Q: A phenylalanine sits on a helix of our target, an acylphosphatase from Lactobacillaceae, facing a nanobody.

Target: MITNEIIVHGLVQGVGFRFMTKLVADQLHVFGTVENLANGDVRIVAQADSETMTHFLTKIKASPSPSGHVETMQVRELTDVQPLHSFRVTG

Starting nanobody: QVQLQESGGGLVQAGGSLRLSCTTSGLTSSIAAVSWFRQAPGEEREFVGAIQRSTGDTDYADSVKGRFTISRDNAKNTFYLQMNSLKTEDTAVYYCAAIVRLSSSRPGFYVYWGQGTQVTVSS

Predicted complex (target, then binder):
Amino acid sequence: MITNEIIVHGLVQGVGFRFMTKLVADQLHVFGTVENLANGDVRIVAQADSETMTHFLTKIKASPSPSGHVETMQVRELTDVQPLHSFRVTG
Amino acid sequence: QVQLQESGGGLVQAGGSLRLSCTTSGLTSSIAAVSWFRQAPGEEREFVGAIQRSTGDTDYADSVKGRFTISRDNAKNTFYLQMNSLKTEDTAVYYCAAIVRLSSSRPGFYVYWGQGTQVTVSS
């Protein structure tokens, strides 16, 4: 189980990105959160096994929303994170 | 394949209400969610809101939150956008989009679009 923070930059707010991210996460059994940041980026916390995390990151990079576009993605592993059991849109 | 038909667009005065319908047909059991988008002349297509088909969970753009409500009638394969307290800036072509699972064994979604229905809000 890996937990990553993912900061997504691009055309990612106002385009259904968070909603589609949750659909992808639920389909892949990824747990975590997604929220809009004040600077226009989207922050995702994702917890999954290594193989699932690779699939998730690939789907996010390609933009889960048909109206969105991902320019950059910054991925940082988090430590000391409790196991999660759902994926939620938090902000 | 999924096919979508929007209906219910028209001319309405500011402050008024309008209900759009999105009737889906074809492989509708594969629909995971339906989303509404809108596009005003000269602008990018904007997310309005979405609903998960199985749970009824919804999400909305900030610009319409509290004024618009998305609902579903699974028996009729129809999704609705109830638009209240309409403003002139809500004038756009409104599209429904079906977010459809690729398969039970492969993650991912296709998106199928309707043709759109014009909503015009006059002052």
């Amino acid at each position: 189980m890996i937990t990553n923070e993912i900061i997504v930059h691009g055309l990612v707010q106002g385009v259904g990105f968070r909603f589609m991210t949750k659909l992808v996460a639920d389909q892949l059994h990824v747990f975590g959160t997604v929220e809009n940041l004040a600077n226009g980026d989207v922050r995702i916390v994702a917890q999954a096994d290594s193989e699932t995390m690779t699939h998730f990151l690939t789907k996010i990079k390609a933009s889960p929303s048909p109206s969105g576009h991902v320019e950059t993605m910054q991925v940082r592993e988090l430590t000391d994170v409790q196991p999660l059991h759902s994926f939620r849109v938090t902000g | 394949q999924v096919q979508l038909q929007e209906s219910g667009g028209g001319l309405v005065q500011a402050g008024g209400s309008l209900r759009l319908s999105c009737t889906t047909s074809g492989l509708t059991s594969s629909i995971a969610a339906v989303s509404w988008f809108r596009q005003a002349p000269g602008e990018e297509r904007e997310f309005v809101g979405a609903i998960q088909r199985s749970t009824g969970d919804t999400d909305y753009a900030d610009s319409v939150k509290g004024r618009f409500t998305i609902s579903r009638d699974n028996a009729k394969n129809t999704f609705y956008l109830q638009m209240n307290s309409l403003k002139t800036e809500d004038t756009a072509v409104y599209y429904c989009a079906a977010i459809v699972r690729l398969s039970s064994s492969r993650p991912g979604f296709y998106v199928y679009w309707g043709q759109g229905t014009q909503v015009t809000v006059s002052s």

How should I read the results?

A: All structures and binding effects are model predictions, and experiments might disagree. Numbering runs sequentially along each chain. Each round makes replacements in the incumbent, the best nanobody so far, and is judged against it.

Q: With alanine 50 to glutamine in CDR2 and proline 107 to glycine in CDR3, is the predicted binder stronger or weaker?

A: Weaker. Ala50 originally rests against that phenylalanine, target Phe19, and Pro107 against target Gln27 and Leu28. The variant has no reliable pose. Glutamine may crowd the ring, or glycine may loosen the loop.

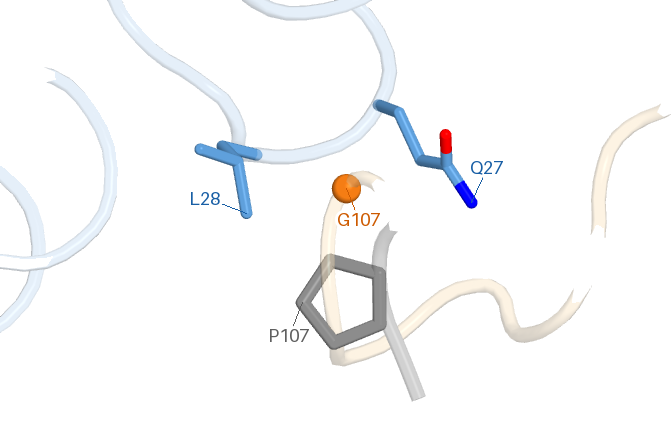
Proline 107 to glycine near target Gln27 and Leu28, with the old side chain gray, the new orange and target residues blue. Each close-up shows one of several predicted models, with close polar atoms joined by dashes; the text counts only contacts that most of the models share.

Q: Are alanine 33 to serine in CDR1 and glycine 108 to glutamate in CDR3 likely to strengthen binding?

A: No, they probably weaken it greatly. Ala33 lies against target Phe19, and Gly108's backbone hydrogen-bonds to target Gln27. The variant cannot be placed confidently, and either added polar group could be responsible.

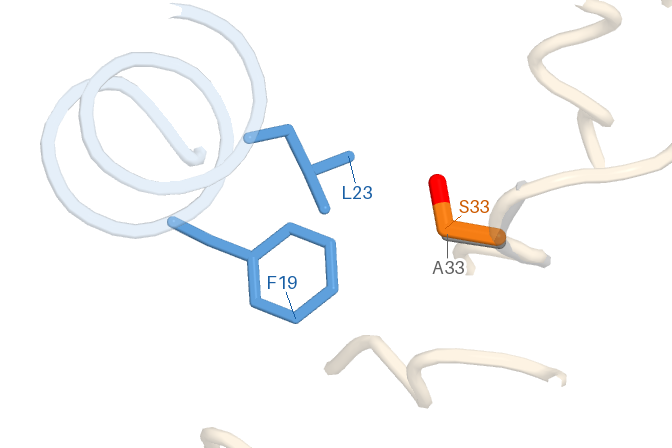
Alanine 33 to serine, laid onto the earlier pose, with target Phe19 and Leu23.

Q: Would you expect isoleucine 51 to valine and aspartate 59 to glutamine, both in CDR2, to help engagement?

A: Yes, they should help, and both carry forward. Position 51 only grazes target Phe19 either way. Asp59 skims target Arg18 and Phe19, whereas Gln59 settles against the ring. A neutral side chain plausibly suits that surface, though the two replacements share the credit.

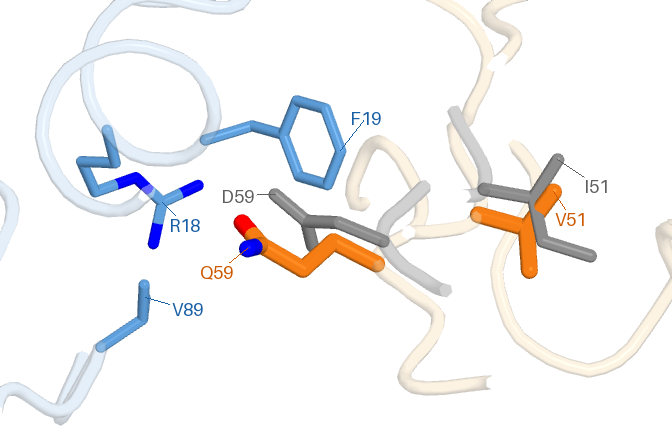
Aspartate 59 to glutamine and isoleucine 51 to valine, with target Arg18, Phe19 and Val89.

Q: Tighter or looser predicted binding after glutamine 52 to leucine in CDR2 and isoleucine 99 to phenylalanine in CDR3?

A: Much looser. Gln52 touches target Phe19 and Leu23, while leucine keeps only Phe19. Phe99 retains target Met20 and adds Pro66, and binder Pro107 reaches target Lys59. The added contacts evidently don't compensate, perhaps because of the ring's bulk or the lost amide.

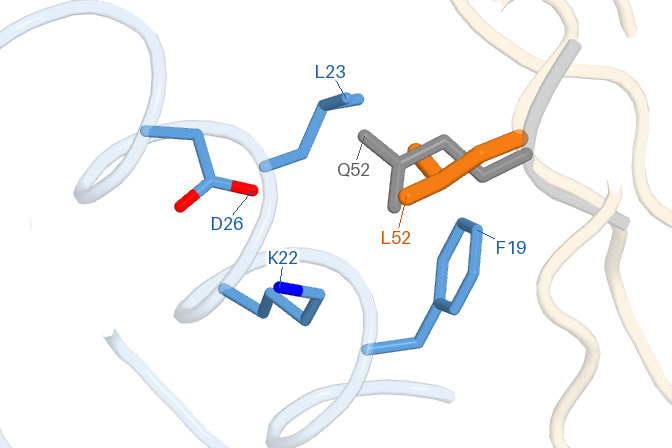
Glutamine 52 to leucine, with target Phe19, Lys22, Leu23 and Asp26.

Q: Is the binder improved by glutamine 52 to methionine and aspartate 57 to serine, in CDR2?

A: It appears not; predicted binding worsens. Methionine keeps target Phe19 and Leu23 but lacks glutamine's hydrogen-bonding amide. Serine loses aspartate's faint contact with target Lys22, along with the complementary charge. Either loss could matter.

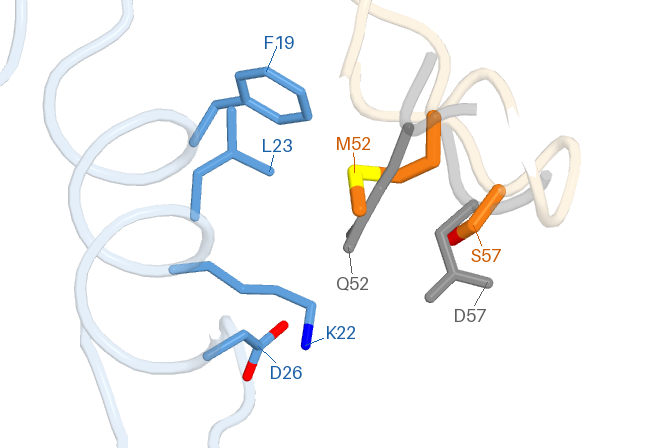
Glutamine 52 to methionine and aspartate 57 to serine, with target Phe19, Lys22, Leu23 and Asp26.

Q: Is the variant with proline 107 to threonine and valine 111 to lysine, in CDR3, predicted to be better, worse or the same?

A: Far worse. Thr107 keeps target Leu28 and trades Gln27 for a hydrogen bond to Lys59, while Lys111 still meets target Pro66. Binder Ala32 and Asp57 gain contacts, but Gly108 loses its bond to target Gln27. That loss or the new charge may be costly.

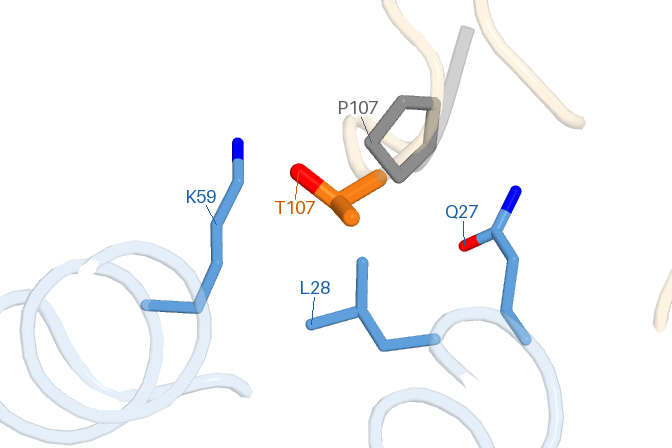
Proline 107 to threonine, with target Gln27, Leu28 and Lys59.

Q: With valine 111 to threonine alone, would you predict a stronger or weaker binder?

A: Stronger, and it becomes the incumbent. Threonine swaps a methyl for a hydroxyl and still touches target Pro66, while binder Phe109 gains target Met20. The loop may seat better with a small polar neighbor.

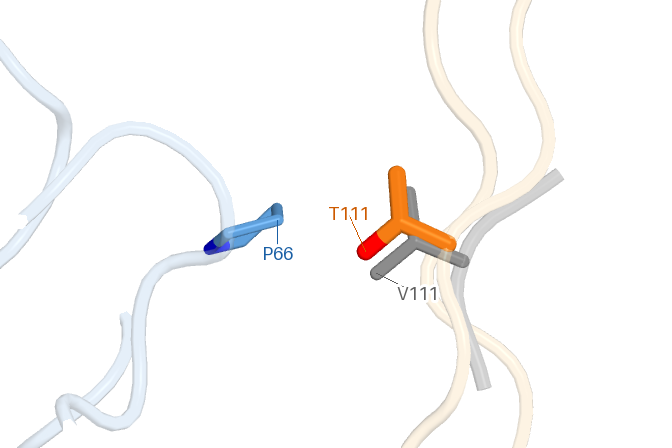
Valine 111 to threonine beside target Pro66.

Q: Are glutamine 59 to leucine and proline 107 to glutamine likely to strengthen binding?

A: Yes, likely, and both are kept. Leu59 holds target Phe19 and Val89 and adds Arg18, plausibly a good hydrophobic fit. Gln107 exchanges proline's contacts for a backbone hydrogen bond to target Lys59. Binder Gln52 now hydrogen-bonds to target Lys22, which Asp57 also contacts. Binder Ile99 gains target Leu23, while Thr111 eases away from target Pro66.

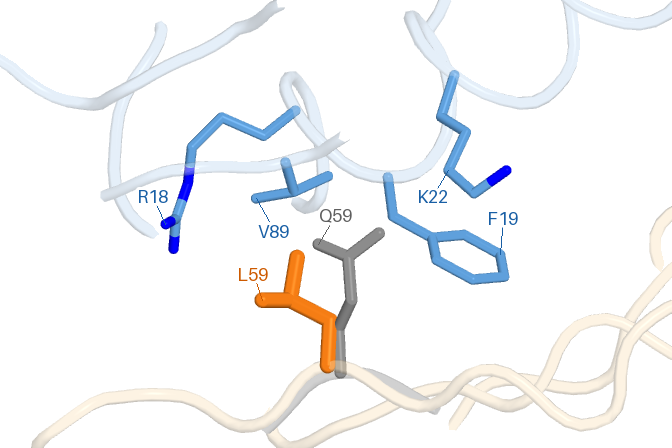
Glutamine 59 to leucine, with target Arg18, Phe19, Lys22 and Val89.

Q: Would you expect threonine 111 to valine to help engagement now?

A: No, it should hinder it, so threonine stays. Valine restores the packing on target Pro66 that threonine has mostly given up. The contacts therefore don't explain the decline, but it repeats the preference for threonine.

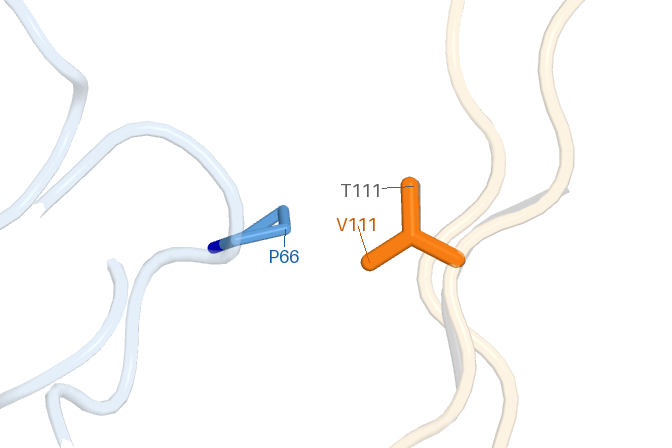
Threonine 111 to valine beside target Pro66.

Q: Tighter or looser predicted binding after alanine 50 to glutamine with threonine 111 to valine?

A: Much looser, with no dependable pose. Valine alone does less harm, which implicates glutamine. There is probably little room where binder Ala50 meets target Phe19.

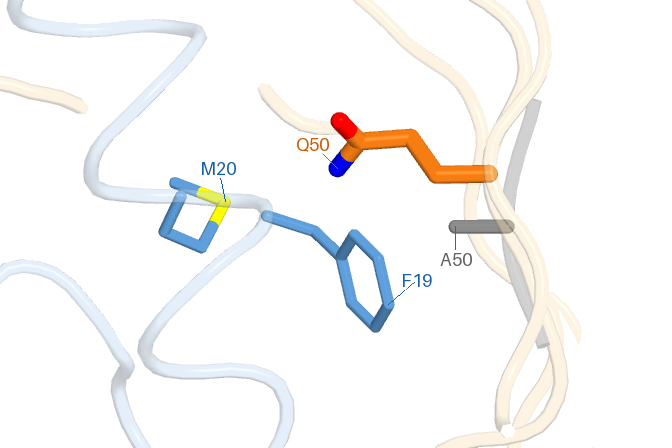
Alanine 50 to glutamine, with target Phe19 and Met20.

Q: Is the binder improved by leucine 59 to aspartate?

A: It appears not; predicted binding worsens sharply. Aspartate keeps target Phe19 but loses Arg18 and Val89. Binder Phe37, Gln52 and Ile99 also lose their links to target Val15, Lys22 and Leu23, respectively. Despite the nearby arginine, this spot seems to favor hydrophobic packing over negative charge.

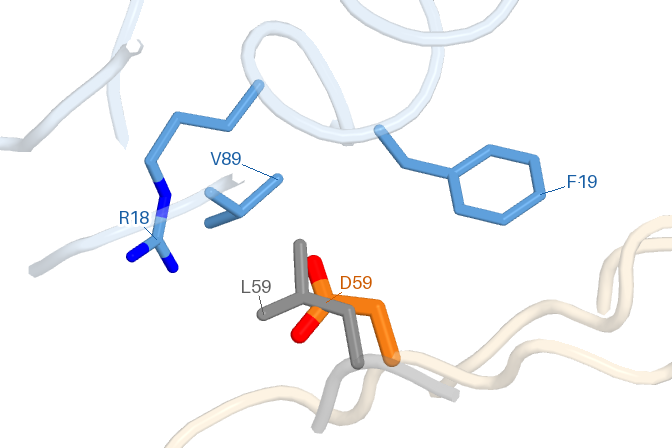
Leucine 59 to aspartate, with target Arg18, Phe19 and Val89.

Q: Is valine 51 to tyrosine predicted to be better, worse or the same?

A: About the same, so valine remains. Both merely brush target Phe19, suggesting this side chain points away from the interface. Binder Gln107 gains target Leu28, while Asp57 slips off target Lys22.

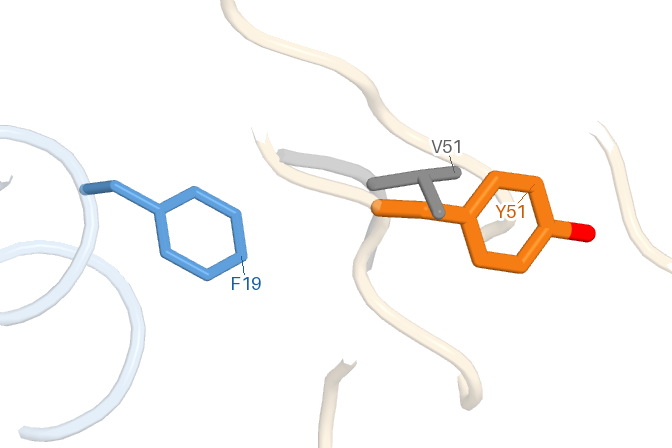
Valine 51 to tyrosine near target Phe19.

Q: With alanine 50 to threonine and isoleucine 99 to valine, is the predicted binder stronger or weaker?

A: Much weaker, and its placement is uncertain. Threonine adds a branch where alanine meets target Phe19, and valine shortens the side chain covering target Met20 and Leu23. Crowding, a gap or both could be involved.

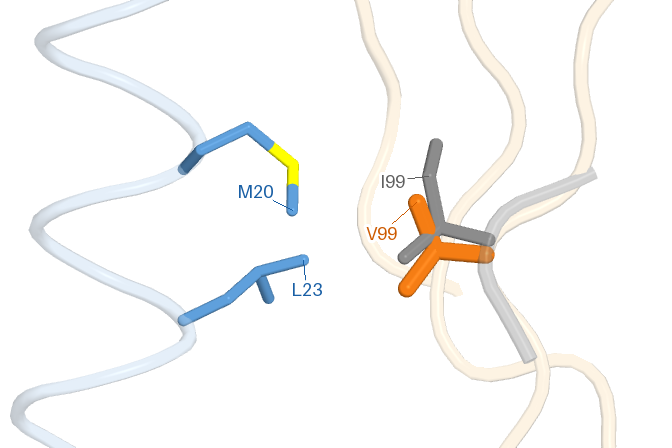
Isoleucine 99 to valine, laid onto the earlier pose, with target Met20 and Leu23.

Q: Are alanine 33 to isoleucine and, in CDR3, serine 105 to alanine likely to strengthen binding?

A: No, they probably weaken it severely, and no convincing pose emerges. Ala33 nestles against target Phe19 and Leu23, whereas Ser105 hardly reaches target Gln27. Crowding at 33 is the likelier cause, though it isn't isolated.

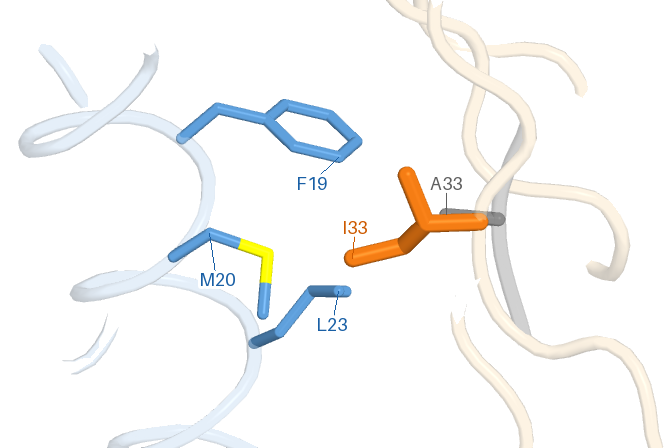
Alanine 33 to isoleucine, laid onto the earlier pose, with target Phe19, Met20 and Leu23.

Q: Would you expect threonine 111 to isoleucine to help engagement?

A: No, it should hinder it greatly. A light touch on target Pro66 gives way to light touches on Met20 and Pro64. Binder Ala33 loses target Leu23, and Asp57 loses target Lys22. The larger hydrophobic side chain may shift the whole nanobody.

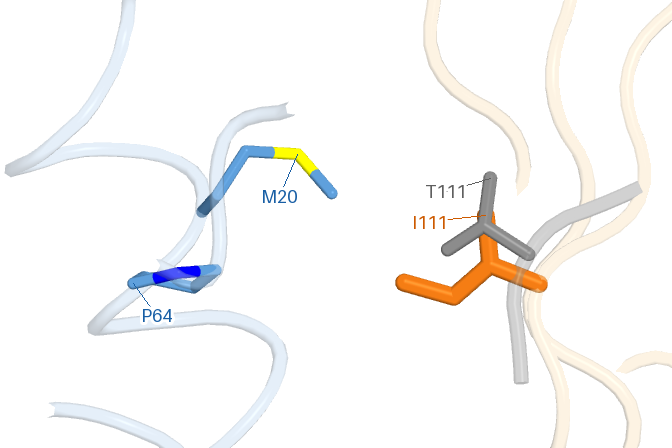
Threonine 111 to isoleucine, with the old binder laid onto the new pose, near target Met20 and Pro64.

Q: Tighter or looser predicted binding after arginine 106 to glutamine and phenylalanine 109 to serine, in CDR3?

A: Much looser. Phe109 covers target Met20, Leu23, Val24 and Gln27, while serine makes no lasting contact. Position 106 stays marginal with either residue. Binder Arg101 gains a bond to target Gln27, but Phe37, Gln52 and Leu59 each lose a contact. Uncovering that largely hydrophobic patch is the probable cause.

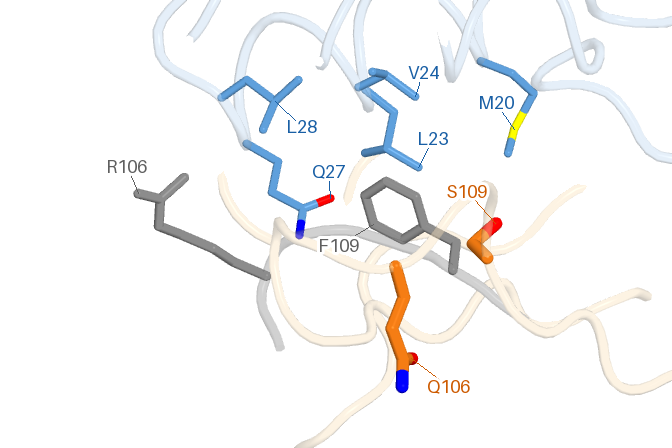
Phenylalanine 109 to serine and arginine 106 to glutamine, with target Met20, Leu23, Val24, Gln27 and Leu28.

Q: Is the binder improved by valine 51 to isoleucine and glutamine 107 to proline?

A: It appears not; predicted binding hardly changes, and the incumbent stands. Position 51 still skims target Phe19. Proline gives up the bond to target Lys59 and regains Gln27 and Leu28, apparently an even trade. This suggests Leu59 supplies most of its earlier joint gain with Gln107.

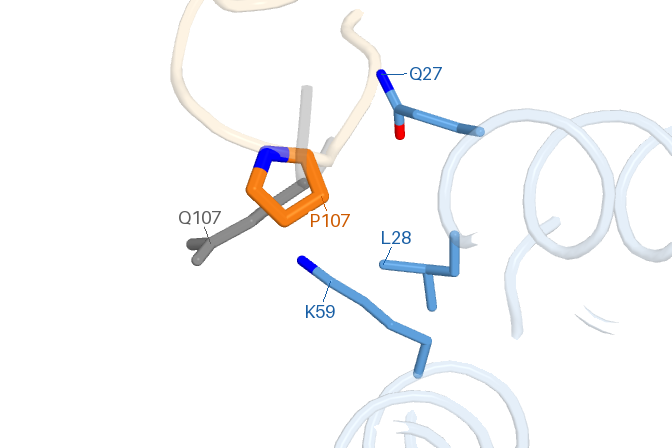
Glutamine 107 to proline, with target Gln27, Leu28 and Lys59.

Q: Which design comes out best?

A: The one carrying isoleucine 51 to valine, aspartate 59 to leucine, proline 107 to glutamine and valine 111 to threonine. It is predicted to bind far better than the start, with a confidently modelled interface.

Final nanobody: QVQLQESGGGLVQAGGSLRLSCTTSGLTSSIAAVSWFRQAPGEEREFVGAVQRSTGDTLYADSVKGRFTISRDNAKNTFYLQMNSLKTEDTAVYYCAAIVRLSSSRQGFYTYWGQGTQVTVSS

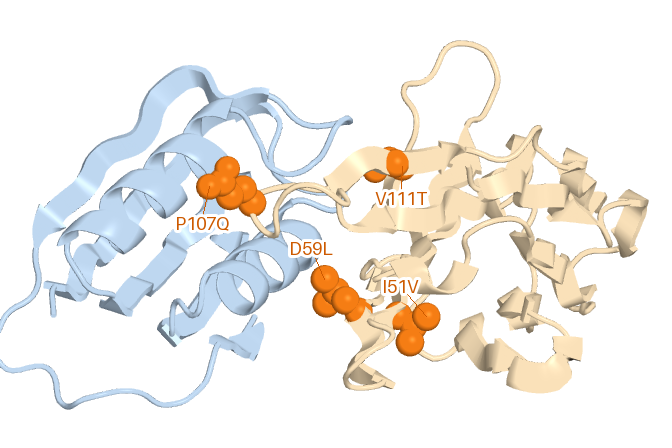
The final complex, with the target pale blue, the binder pale orange and side chains that differ from the start as orange spheres.

Q: What does this target want from a binder?

A: The predictions favor a close hydrophobic fit around target Phe19, with small alanines at binder positions 33 and 50 and leucine at 59. Binder Ile99 and Phe109 cover the patch around target Met20 and Leu23. Framework Phe37 and Phe47, never varied, meet target Val15, and Phe47 pairs its backbone with target Gly14.

Among polar contacts, the favored design has Gln52 hydrogen-bonding to target Lys22 and Asp26, and Asp57 forming a salt bridge with that lysine. Small, polar threonine is preferred at binder position 111. Position 51 seems tolerant, and 107 accepts glutamine or proline.

The predictions argue against aspartate at binder position 59 and valine or isoleucine at 111. Less directly, since these come from paired replacements, they discourage enlarging 33 or 50, removing the amide at 52 or losing the ring at 109.